# Editing a nanobody against acyl carrier protein

Target, acyl carrier protein: MLNERIKNALHVLNQEVNSIDKSTDRYKVMHEIKQELESINKGEWWYLQPEYQTRELNDVEKEIVKFITTRYCDTSENDVSANFNLTKLEVEEKFNFDWLDWLEMVMELEEKFNVEVDEKFENNETKLYELAEHIQNML

Starting nanobody, numbered sequentially along the chain: EVQLVESGGGLVQTGDSLRLSCAASGSIDPDSAMAWFRQAPGKQRELVARVSLGGATKYADFAKVRFTISRDTAKQTVYLQMSSLRPEDTAVYYCAVQRDDTYYWGQGTQVTVSS

Co-folded model of the target and the binder:
């Protein structure tokens, strides 16, 4: 949901930036805004304002954070919660996961919440927030 | 396309041992971990053990003492040595590997442990 709003804003902004004379102050400002939104859309938590980083996690998101921080230490709950826009592949790289770690996480979520997760959420392009929303929508 | 064939299951008594085998036909990712899962009647599928290419292993808590996973990389085969079997170990045991974003599962081998 949040990523879709950011993607829509980037689409509009990109059209506007492409139509502006690059020598203008307007271009410079709009280009900077576009770059900040692209970083947020990539899930880079350090661009988020403190008020965004204090969002309340739902129960499914809390379990995902718990799984990652419990199993793969040297990360914090804030680092995990700020990275829900990362894909499965990016999570694997960031937290030194292999494909079995993701599968174990999904299986623990299925057991905890008594749901069955659609197998399409096992591919490398699945984002953490998409997995979390899928499960939340089944509760 | 990868096909996995499990074997070695059967009906045994409490305290017995079994050795499960799973051979992969076709190419798997060279660095893919191989794993054993199980699913008991009325329960969700759960990890039993996994082994990486480098030989590192991880076990579920129930398996840490009684089960040993190993692999033969040349044969693309993973083994599960199960000792001191208990009735709660009754399940269908599946092996799993990954190739190109796709998980591959065998058909499963039934292990039944009578009291």
């Amino acid at each position: 949901m949040l990523n879709e709003r950011i993607k829509n804003a980037l689409h509009v902004l990109n059209q506007e930036v492409n139509s502006i004379d690059k020598s203008t102050d307007r271009y410079k400002v709009m280009h900077e805004i576009k770059q900040e939104l692209e970083s947020i859309n990539k899930g880079e938590w350090w661009y988020l304002q403190p008020e965004y980083q204090t969002r309340e996690l739902n129960d499914v998101e809390k379990e995902i954070v718990k799984f990652i921080t419990t199993r793969y230490c040297d990360t914090s709950e804030n680092d995990v919660s700020a990275n829900f826009n990362l894909t499965k592949l990016e999570v694997e790289e960031k937290f030194n996961f292999d494909w079995l770690d993701w599968l174990e996480m999904v299986m623990e979520l299925e057991e905890k919440f008594n749901v069955e997760v659609d197998e399409k959420f096992e591919n490398n392009e699945t984002k953490l927030y998409e997995l979390a929303e899928h499960i939340q929508n089944m509760l | 396309e990868v096909q996995l064939v499990e074997s070695g299951g059967g009906l045994v008594q409490t305290g017995d041992s079994l050795r499960l085998s799973c051979a992969a036909s076709g190419s798997i990712d060279p660095d893919s971990a191989m794993a054993w899962f199980r699913q008991a009647p009325g329960k969700q599928r759960e990890l039993v053990a996994r082994v990486s290419l480098g030989g590192a292993t991880k076990y579920a808590d129930f398996a840490k003492v009684r089960f040993t996973i190993s692999r033969d990389t040349a044969k693309q085969t993973v083994y599960l040595q199960m000792s001191s079997l208990r009735p709660e170990d009754t399940a269908v045991y599946y092996c799993a590997v990954q190739r190109d974003d796709t998980y591959y599962w065998g058909q499963g081998t039934q292990v039944t442990v009578s009291s």

All structures and binding outcomes here come from computation, and none has been measured.

## Step 1: A35I/R50Y

Binder A35 rests against target L100, as does binder R50, which also forms salt bridges with target D98, D101 and E104. What does replacing both do?

The pair is predicted to be deleterious, and no reliable pose emerges. Tyrosine cannot form those salt bridges and isoleucine may crowd L100, so either could be responsible.

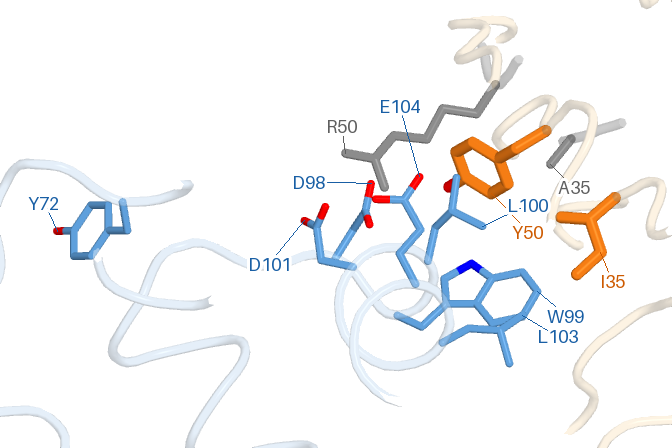
A35I/R50Y near target D98, L100, D101 and E104, with old side chains gray, new ones orange and target residues blue. Each close-up shows one of several predicted models, with close polar atoms joined by dashes; the description keeps to bonds found in a majority of the models.

## Step 2: R50Y/D101N

The binder's D101 hydrogen-bonds to target N124. How does making it an amide combine with tyrosine at the salt-bridging R50?

Binding is less likely, by the model, and the pose is uncertain. Removing the positive charge facing the target's acidic cluster is a plausible cause.

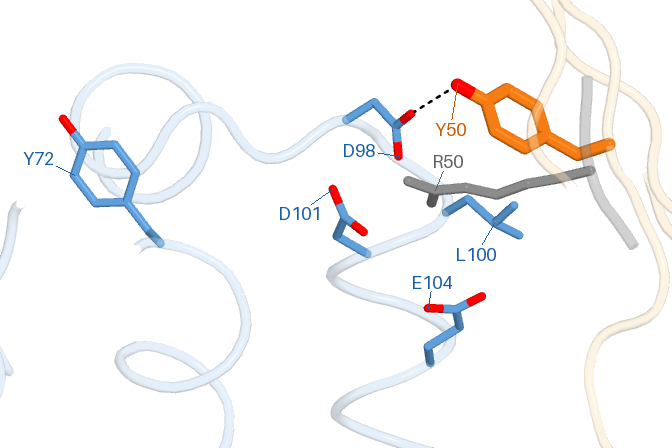
R50Y beside target D98, L100, D101 and E104.

## Step 3: S32N/R50Y/V97L

Binder S32 hydrogen-bonds to target W99, which binder V97 only grazes. What if both grow alongside R50Y?

The model predicts damage and cannot place the binder with confidence. Suspicion falls on R50Y, common to all three losses, though it never appears alone.

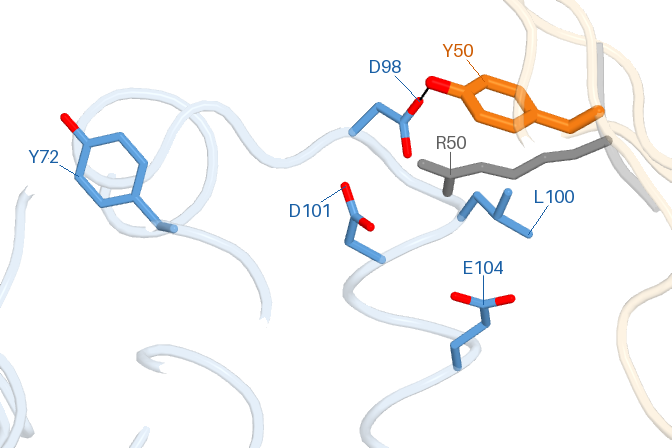
R50Y with target Y72, D98, L100, D101 and E104.

## Step 4: Q98N/Y103N

In the binder's CDR3, Q98 touches target W99, while Y103 spans target W99, L103 and E122. How do two asparagines compare?

They are predicted to be beneficial and enter the baseline. Both touch W99, but position 103 gives up its other partners. Contacts do not explain the gain, although shorter side chains might fit more easily around the tryptophan.

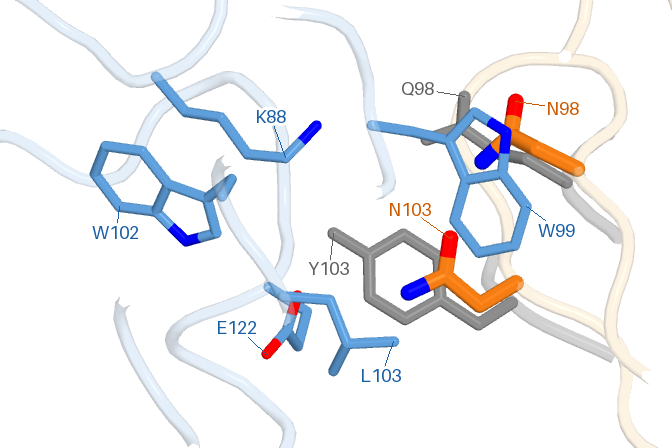
Q98N/Y103N near target W99, L103 and E122.

## Step 5: D29S/A33S

In CDR1, binder D29 has no lasting target contact. Binder A33 touches target L100 and hydrogen-bonds to target W99 through its backbone. What do two serines bring?

A predicted advantage carries both forward. S33 keeps the backbone bond and trades the L100 contact for a hydrogen bond to target D98. That bond may help, as might shedding D29's negative charge near an acidic target.

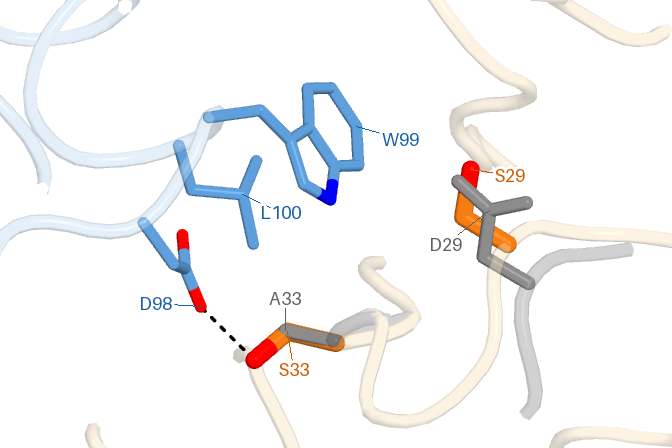
D29S/A33S near target D98, W99 and L100, with the old binder laid onto the new pose.

## Step 6: P30E/S32G

Binder P30 makes no steady contact, whereas binder S32 hydrogen-bonds to target W99. Does changing them matter?

The result is predicted to be neutral, so the baseline stays. Neither new residue engages the target, suggesting that S32's bond is dispensable.

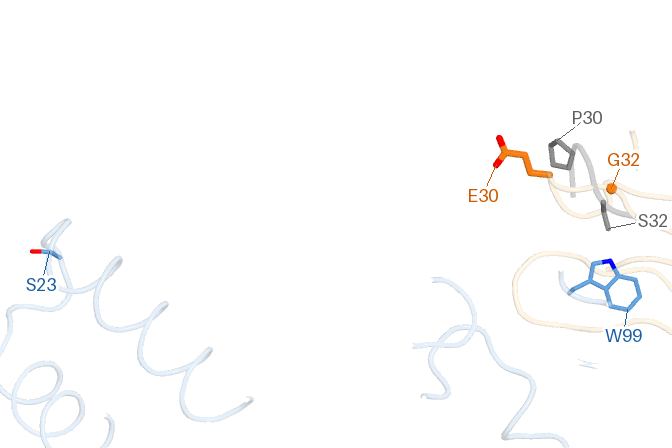
P30E/S32G with target S23 and W99.

## Step 7: S33G/A35V

Binder S33 bonds to target D98 and W99, and binder A35 meets target L100. What follows from shrinking one and enlarging the other?

The combination is predicted to be severely damaging, with no dependable pose. Glycine removes the hydroxyl that reaches D98, and branched valine may leave L100 too little room.

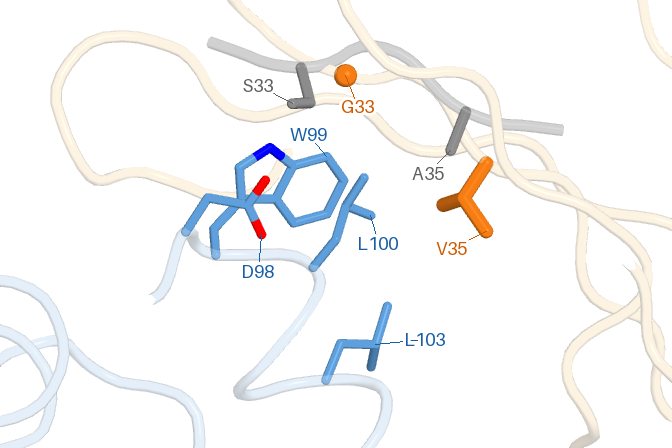
S33G/A35V near target D98, W99 and L100.

## Step 8: A35Y/D101L

Binder A35 contacts target L100. Binder D101 lies against target N123 and N124, bonding to the latter's backbone. How do more hydrophobic residues fare?

They are predicted to be strongly deleterious, and the model settles on no pose. Tyrosine may be too bulky, while leucine offers a polar loop no side-chain hydrogen bond.

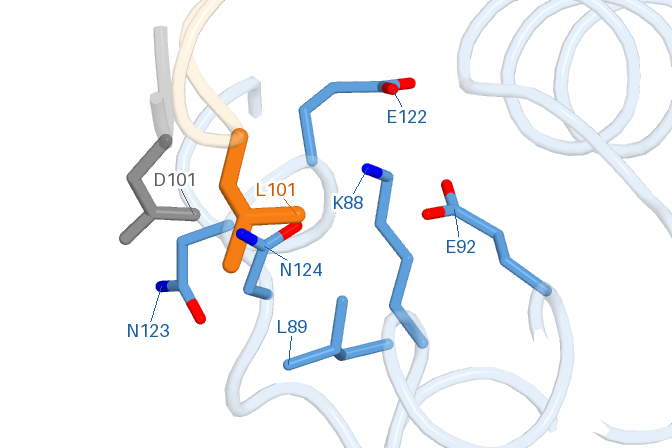
D101L near target E122, N123 and N124, with the variant laid onto the earlier design's pose.

## Step 9: S33T/N103K

Binder S33 bonds to target D98 and W99, and binder N103 touches W99. What happens with threonine and lysine?

This variant is less likely to bind, by the model. T33 retains both bonds and reaches target L100, while K103 adds target L103 and a salt bridge to target E122. However, binder S32 and D101 lose their hydrogen bonds, so the larger residues may shift the fit unfavorably.

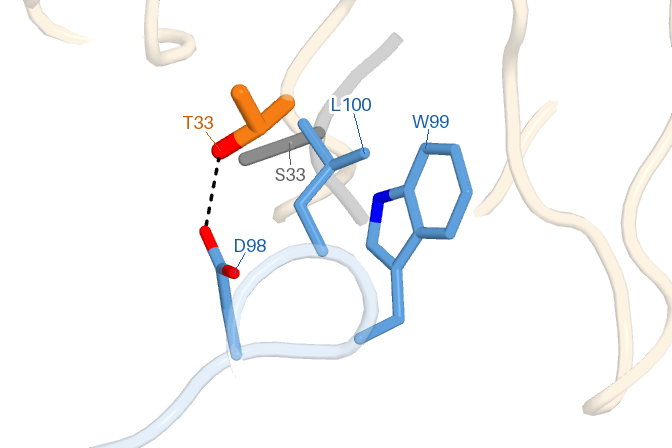
S33T beside target D98, W99 and L100.

## Step 10: P30T

Binder P30 has no stable partner on the target. Does threonine make a difference?

It is predicted to be tolerated, without gain, and is not kept. T30 finds no partner either, which probably explains the indifference.

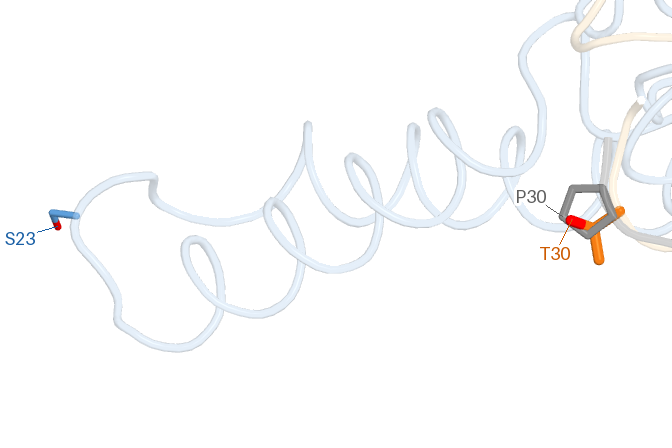
P30T with target S23.

## Step 11: N98Q/N103G

Binder N98 and N103 both lean on target W99. What comes of restoring glutamine at 98 with glycine at 103?

Binding becomes far less likely, by the model, with no trustworthy pose. Glutamine was compatible with the starting pose, so glycine is the likelier cause, perhaps by removing support for W99 or loosening CDR3.

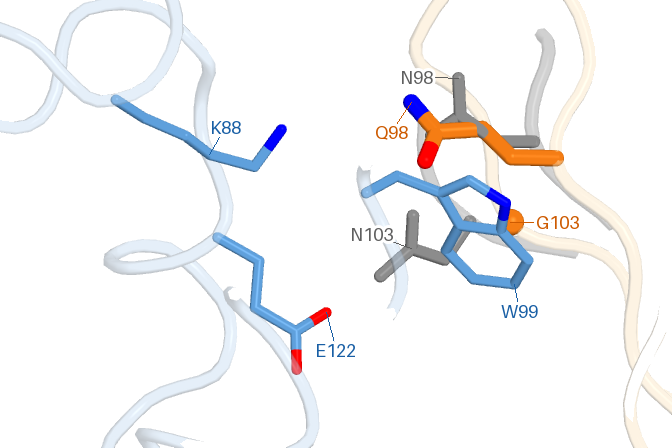
N98Q/N103G near target K88, W99 and E122.

## Step 12: A35V/D100L

Binder A35 sits against target L100, and binder D100 just brushes target N124. What is the effect of valine and leucine?

The model predicts heavy damage and leaves the pose unresolved. Every variant enlarging A35 has lost ground, suggesting a tight space, though each carried another edit.

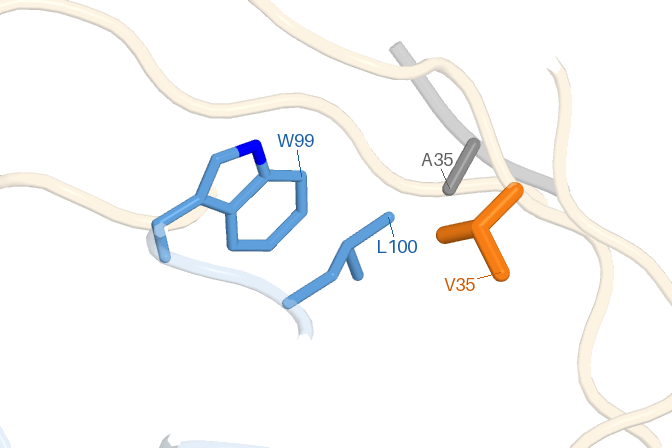
A35V beside target W99 and L100.

## Step 13: N98R

Binder N98 contacts target W99. How does a long, positive side chain do here?

Arginine is predicted to be beneficial and joins the baseline. It keeps the W99 contact and hydrogen-bonds to target N124. As the sole edit it earns the credit, its reach apparently outweighing repulsion from nearby target K88.

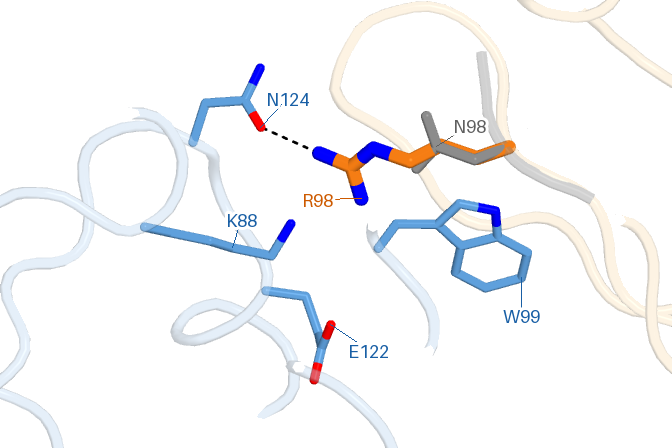
N98R among target K88, W99, E122 and N124.

## Step 14: S52N/D101N

Binder S52 in CDR2 has no regular contact, and binder D101 now merely rests on target N124. What do asparagines change?

The prediction is neutral, and neither is retained. N52 remains unengaged, while N101 touches target N123 and bonds to target E125 and to N124, including its backbone. Extra hydrogen bonds need not pay, perhaps because they replace bonds to water.

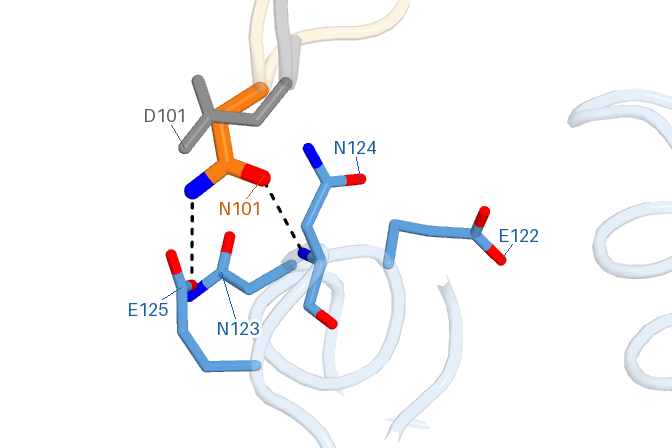
D101N beside target N123, N124 and E125.

## Step 15: A56I/A96V/D101N

Binder A56 makes no consistent contact, binder A96 skims target W99, and binder D101 rests on target N124. What do the three edits do together?

They are predicted to be advantageous and become part of the baseline. I56 finds no partner, V96 packs against W99, and N101 repeats its bonds from step 14. Binder W105 gains target M107, while binder S33 loses its backbone bond to W99 and binder F37 leaves target L100. Since D101N brought no gain with S52N, V96's packing is a plausible contributor, though not isolated.

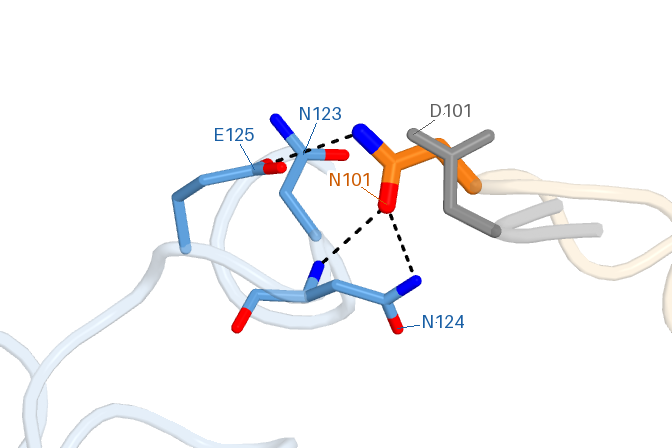
D101N with target N123, N124 and E125.

## Step 16: S33D/R50G/R98P

Binder S33 bonds to target D98, and binder R50 pairs with target D98, D101 and E104. Both touch target L100. Binder R98 contacts target W99, E122 and N124. What if all three change?

The set is predicted to be deleterious and is dropped. D33 turns to bond with W99, G50 scarcely reaches L100, and P98 retains only W99. Binder A35, F37 and L47 gain hydrophobic contacts, but these probably cannot offset the lost salt bridges and hydrogen bonds.

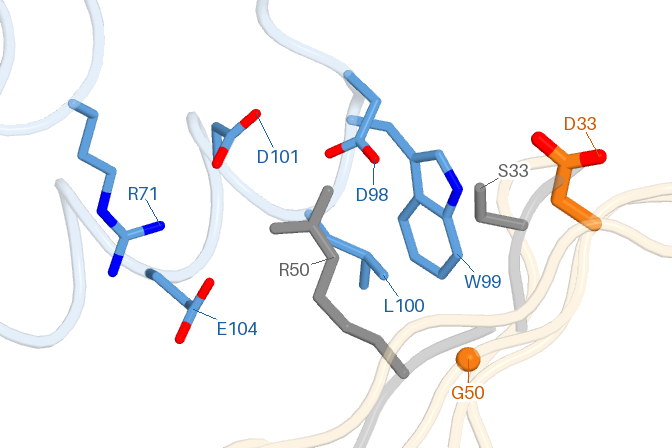
S33D/R50G near target D98, W99, L100, D101 and E104.

## The resulting design

The best design, from step 15, carries D29S/A33S/A56I/A96V/Q98R/D101N/Y103N. It is far more likely to bind than the start, by the model, although confidence in its interface is moderate.

Its sequence: EVQLVESGGGLVQTGDSLRLSCAASGSISPDSSMAWFRQAPGKQRELVARVSLGGITKYADFAKVRFTISRDTAKQTVYLQMSSLRPEDTAVYYCVVRRDNTNYWGQGTQVTVSS

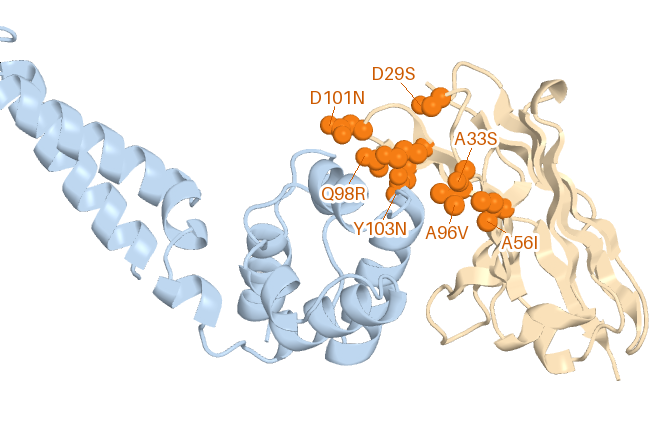
The whole final complex, with the target pale blue, the binder pale orange and side chains that differ from the start as orange spheres.

## What this target wants

The predictions favor close packing around the target's helical W99, L100, L103 and M107. Binder V96, R98 and N103 surround W99, small A35 accommodates L100, and framework F37 and W105 cover L103 and M107.

Around that patch, they favor polar partners: binder R50 for target D98, D101 and E104, serine at binder 33 for D98, and long R98 and polar N101 for the target's E122 to E125 stretch. Binder position 30 appears permissive.

They disfavor replacing R50, enlarging A35, glycine at binder 33 or 103, and leucine at binder 100 or 101. Each of these warnings rests on combined edits, so individual blame remains an inference.